The target is tRNA(adenine(34)) deaminase from Eurotiomycetidae.

Target sequence: MEQNSPGIRFANDAQKHAFFMKKALDMGEEALASGETPVGCVLVHNDEVIGSGMNDTNKSMNGTRHAEFLAIEEVLRSHPRSIFRETDLYVTVEPCIMCASALRQYQIRHVYFGCANERFGGTGGVLKLHSDPGIDPPYGLTGGLFRKEAIMLLRRFYIQENERAPNPKPKKDRELKDDDFGDVGAGMEFAGMLPRP

Starting binder sequence: MSKVIKILVKLFEKFLRLIDRTDDDDDEEAEKIYEAFVEKLKEYSKKNPEISKDELEQFKHAAGFMEFLLEERRAKR

All structures and binding outcomes here are computed predictions, and none has been measured experimentally.

## Step 1: Position 9

Problem: What does changing Val9 to Leu, in the binder's first helix, do?

Solution: Predicted affinity rises, and Leu9 enters the baseline, the best design so far. Valine only grazes the target's Ile97, Met98 and Ser101. In a shifted pose, leucine packs against Ile97, Met98 and Leu129, probably because it reaches farther into this hydrophobic patch.

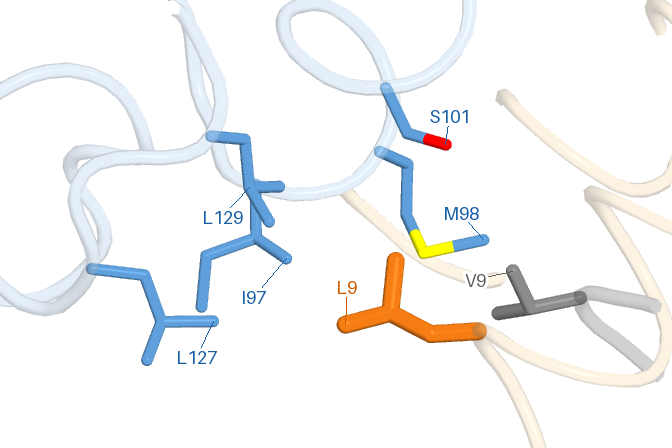
Val9 to Leu near Ile97, Met98 and Leu129, with the old side chain gray, the new one orange and target residues blue. The close-ups each come from a single predicted structure, whose polar contacts are dashed; some don't hold up in repeat predictions, and the text doesn't count them.

## Step 2: Positions 60, 61 and 67

Problem: What follows from Lys60 to Ala, His61 to Ser and Glu67 to Lys in the binder's third helix?

Solution: Predicted affinity holds steady despite a different pose, and the baseline stays. Ser61 trades histidine's contacts with the target's Arg65, His66 and Phe69 for a hydrogen bond to the Gly63 backbone. Ala60 settles against target Phe181, and Lys67 loses a faint contact with Met61. Gains and losses may cancel.

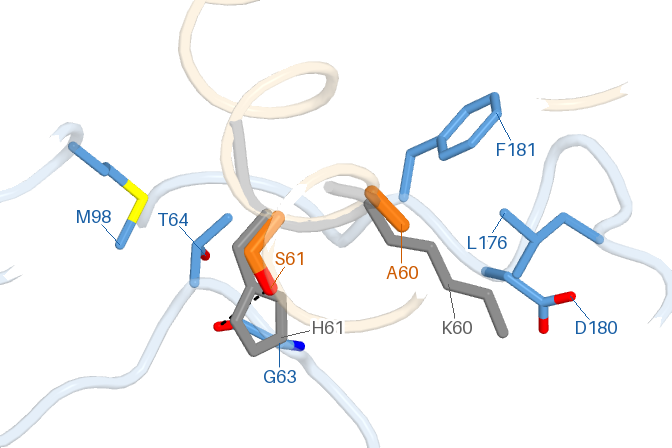
His61 to Ser and Lys60 to Ala near target Gly63, Thr64 and Phe181, with the old binder overlaid on the new pose.

## Step 3: Positions 16, 56 and 60

Problem: How does the binder fare with Leu16 to Ala in the first helix, plus Leu56 to Arg and Lys60 to Asn in the third?

Solution: Predicted affinity falls sharply, so the changes are dropped. No reliable pose emerges. In the baseline, Leu16 rests on the target's Ala102 and Gln105, while the other two only brush Phe181. Lost leucine packing is a plausible cause, but this step cannot isolate it.

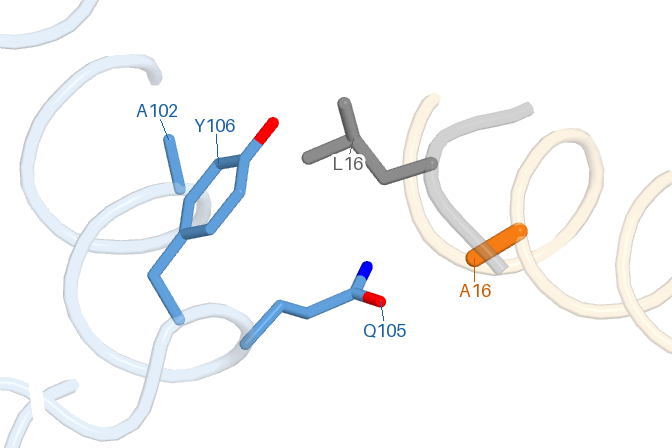
Leu16 to Ala near target Ala102, Gln105 and Tyr106, with the variant overlaid on the earlier pose.

## Step 4: Position 13

Problem: Does Glu13 to Asn, in the first helix, matter?

Solution: Predicted affinity is essentially unchanged, and Glu13 stays. Asparagine keeps the hydrogen bond to target Ser101 and forms others with Gln105, but the binder's Phe12 slips off Ser101 and its Gln58 off Met98. Hydrogen bonding seems more relevant here than charge.

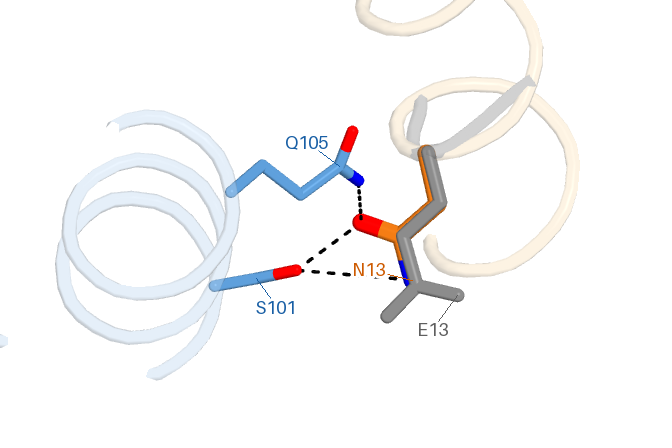
Glu13 to Asn beside target Ser101 and Gln105.

## Step 5: Position 20

Problem: What is the effect of Asp20 to Trp, in the loop after the first helix?

Solution: A large fall in predicted affinity leaves Asp20 in place. Tryptophan still touches target Arg81 but cannot form aspartate's salt bridge. The pose shifts, costing the binder's Phe12, Glu13 and Phe65 some packing. Lost charge pairing and added bulk may both contribute.

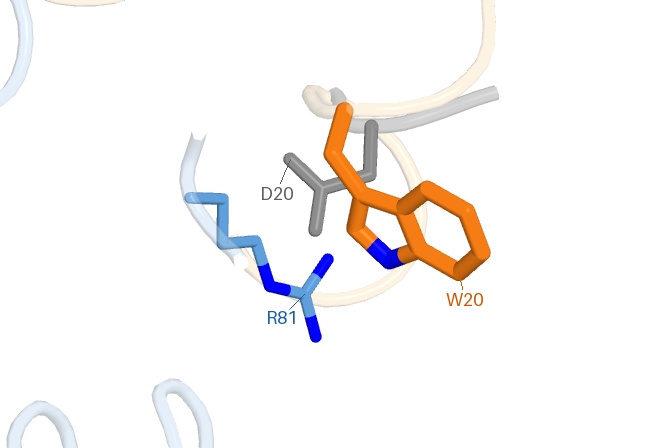
Asp20 to Trp beside target Arg81.

## Step 6: Position 16

Problem: What happens with Leu16 to Phe on its own?

Solution: Predicted affinity falls steeply, and Leu16 remains. The ring keeps contact with the target's Ala102 and Gln105 and adds Tyr106. However, binder Glu13 loses its hydrogen bond to Ser101 and Gln58 leaves Met98, suggesting that the ring fits only by displacing the binder.

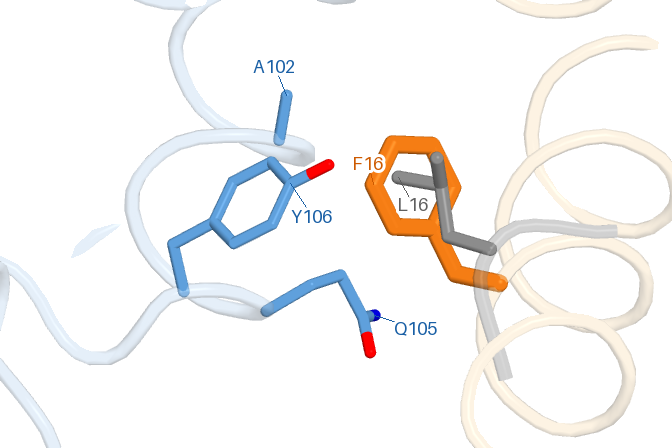
Leu16 to Phe among target Ala102, Gln105 and Tyr106.

## Step 7: Positions 9, 50 and 68

Problem: What comes of combining Leu9 to Arg, Glu50 to Gln in a loop, and Phe68 to Tyr in the third helix?

Solution: Predicted affinity falls, and none is kept. Arg9 brings a charge to the target's hydrophobic Ile97 and Leu129 and loses Met98. Tyr68 retains Glu73 but loses Leu76 and Arg77. Position 50 has no lasting contact either way, so the other two are likelier causes.

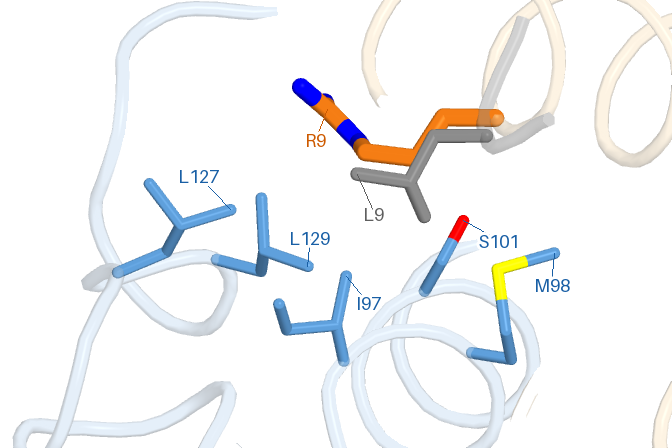
Leu9 to Arg near target Ile97, Met98 and Leu129.

## Step 8: Position 53

Problem: Does Lys53 to Arg, in the third helix, make a difference?

Solution: Predicted affinity barely moves, so Lys53 stays. Lysine touches the target's Val184 and forms a salt bridge with Asp179, while arginine finds no stable partner. Those contacts apparently contribute little.

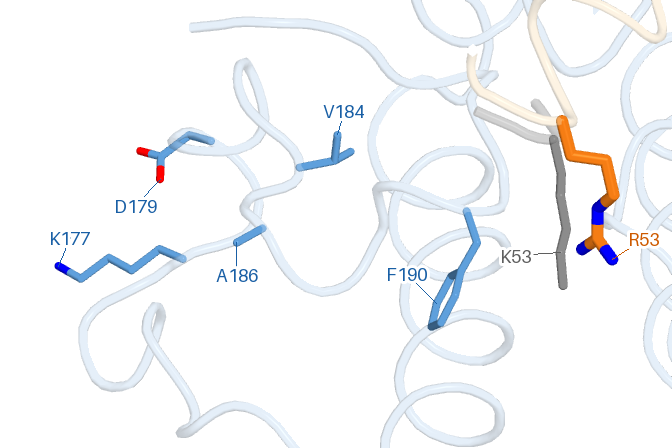
Lys53 to Arg near target Asp179 and Val184.

## Step 9: Position 17

Problem: How does Arg17 to Tyr, in the first helix, play out?

Solution: Predicted affinity falls, and the baseline keeps Arg17. Arginine only skims the target's Gln105 and Ile135, whereas Tyr17 bonds to Gln105 through its backbone. The accompanying shift may cost more than that gains: binder Phe12 and Glu13 lose packing, and His61 loses a hydrogen bond to His66.

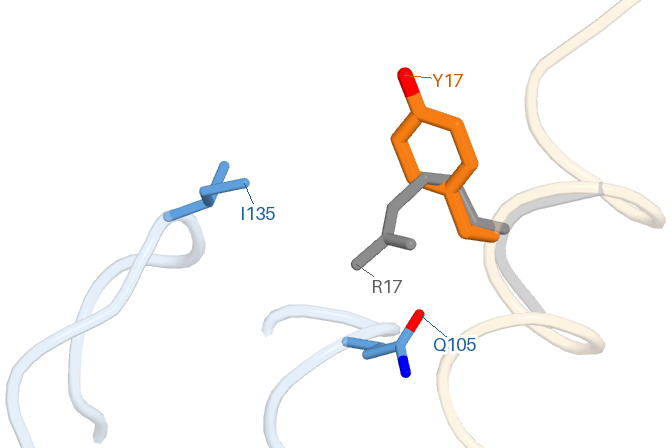
Arg17 to Tyr near target Gln105 and Ile135.

## Step 10: Position 61

Problem: What does His61 to Asp do in the third helix?

Solution: Predicted affinity rises, and Asp61 joins the baseline. Like histidine, aspartate sits against the target's Arg65, His66 and Phe69 and hydrogen bonds to His66. It also forms a salt bridge with Arg65. Its charge, its smaller size or both may help.

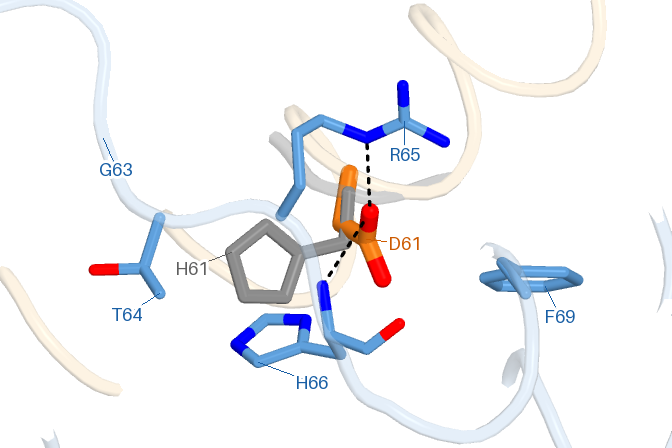
His61 to Asp beside target Arg65, His66 and Phe69.

## Step 11: Position 9

Problem: How does the design respond to Leu9 to Met?

Solution: Predicted affinity stays level, and Leu9 is retained. Methionine keeps the target's Ile97 and Leu129 and exchanges Met98 for Leu127. Either hydrophobic side chain seems long enough for this patch.

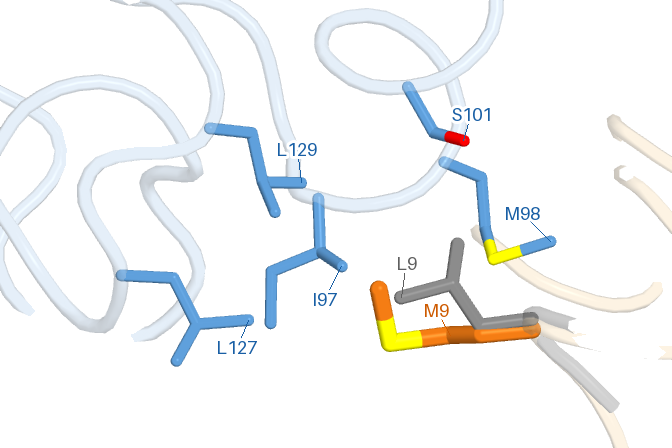
Leu9 to Met near target Ile97, Met98, Leu127 and Leu129.

## Step 12: Position 57

Problem: What results from Glu57 to Thr in the third helix?

Solution: Predicted affinity falls a long way, so Glu57 stays. Glutamate hydrogen bonds to target Thr64, while threonine makes no lasting contact and the binder adopts a different pose. That bond may help position the helix.

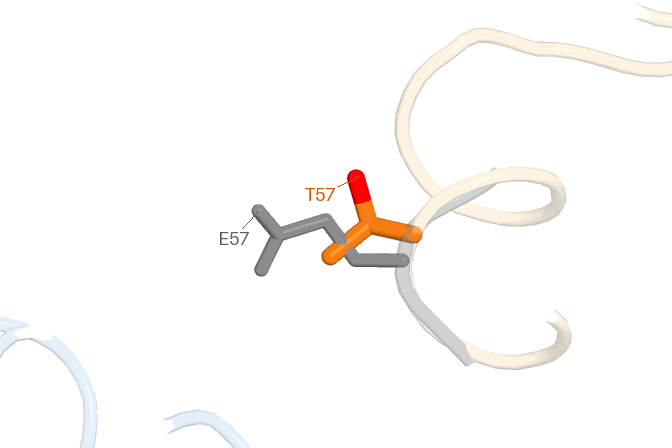
Glu57 to Thr, with the old binder overlaid on the new pose and no target residue near enough to draw.

## Step 13: Position 61

Problem: What happens when the charge is reversed by Asp61 to Lys?

Solution: The fall in predicted affinity is large, and Asp61 stays. Lysine touches the target's Thr64, Arg65 and His66 but loses Phe69, the salt bridge and the hydrogen bonds. Binder Gln58 also loses its bond to the Ile97 backbone. A long, positive side chain probably fits poorly beside Arg65.

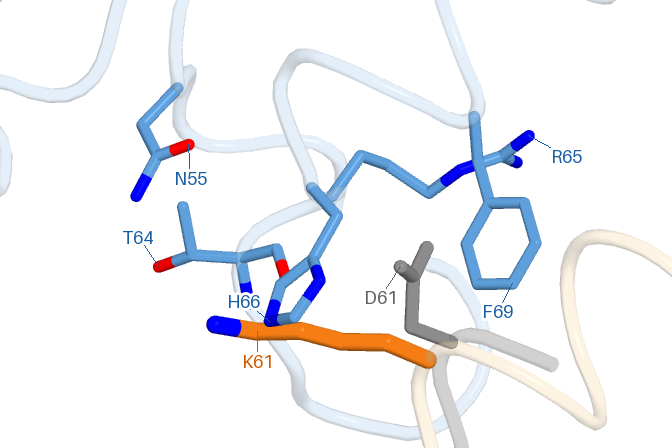
Asp61 to Lys near target Thr64, Arg65, His66 and Phe69.

## Step 14: Positions 54, 57 and 61

Problem: What do Asp54 to Glu, Glu57 to Asp and Asp61 to Ala do together along the third helix?

Solution: Predicted affinity rises, and all three enter the baseline. Glu54 still rests on target Phe120, and Asp57 keeps the hydrogen bond to Thr64 while adding packing there. Ala61 gives up aspartate's polar bonds but still touches His66 and Phe69, and binder Ala62 gains contact with Phe69. The Arg65 salt bridge is thus dispensable in this combination. Shorter side chains may seat the helix better, though no single change can be credited.

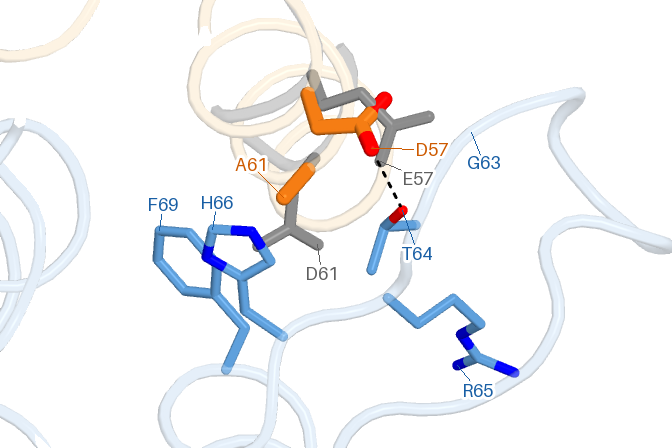
Asp61 to Ala and Glu57 to Asp near target Thr64, Arg65, His66 and Phe69.

## Step 15: Positions 5, 21 and 64

Problem: What is the result of Ile5 to Phe in the first helix, Arg21 to Gly in a loop, and Gly64 to Ser in the third helix?

Solution: Predicted affinity is about the same, and the baseline stands. Phe5 gains packing on the target's Ile97 and Phe120, Ser64 only grazes Arg65 and Glu73, and position 21 stays clear of the target. Packing lost by binder Phe12, Glu13 and Ala62 may offset the gain.

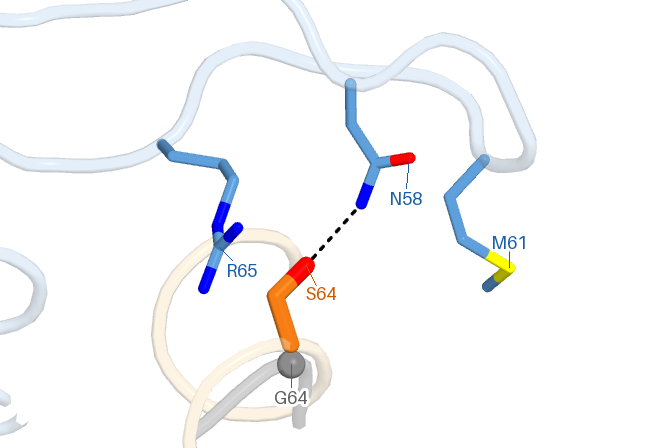
Gly64 to Ser near target Asn58, Met61 and Arg65.

## What the target wants

The best design comes from step 14 and carries Leu9, Glu54, Asp57 and Ala61. Its predicted affinity is far above that of the start, and its interface is modelled with confidence.

Final binder sequence: MSKVIKILLKLFEKFLRLIDRTDDDDDEEAEKIYEAFVEKLKEYSKKNPEISKEELDQFKAAAGFMEFLLEERRAKR

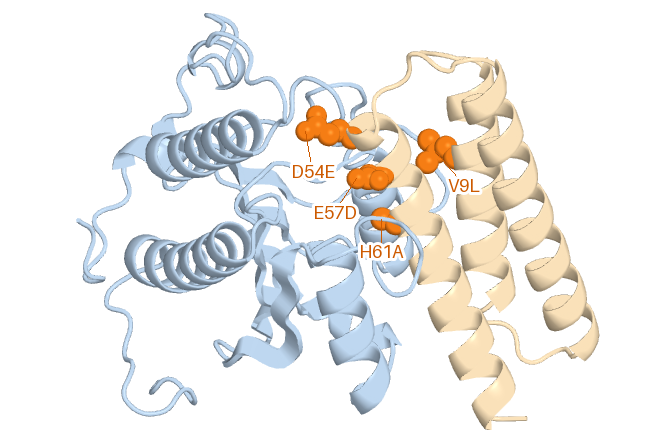
The final complex, with the target pale blue, the binder pale orange and the side chains that differ from the start as orange spheres.

The predictions favor hydrophobic cover over the target's Phe69, Ile97, Met98, Ala102 and Tyr106. Binder position 9 suits leucine or methionine, and position 16 suits leucine. Phe12, Phe37, Phe59, Ala62 and Phe65 complete this core, though none is varied here, and Phe68 extends it to Leu76.

Around the core, the predictions favor hydrogen bonds from binder position 13 to Ser101 and from an acidic residue at 57 to Thr64, along with Asp20 paired with Arg81. The final model also joins binder Arg17 to Asp136 and Gln58 to the Ile97 backbone. Position 61 does best with a small side chain, aspartate or, alongside Glu54 and Asp57, alanine.

The predictions argue against aromatic rings at binder positions 16, 17 and 20, threonine at 57 and lysine at 61. Alanine at 16, arginine at 9 and tyrosine at 68 are also suspect, though each is tried only alongside other changes.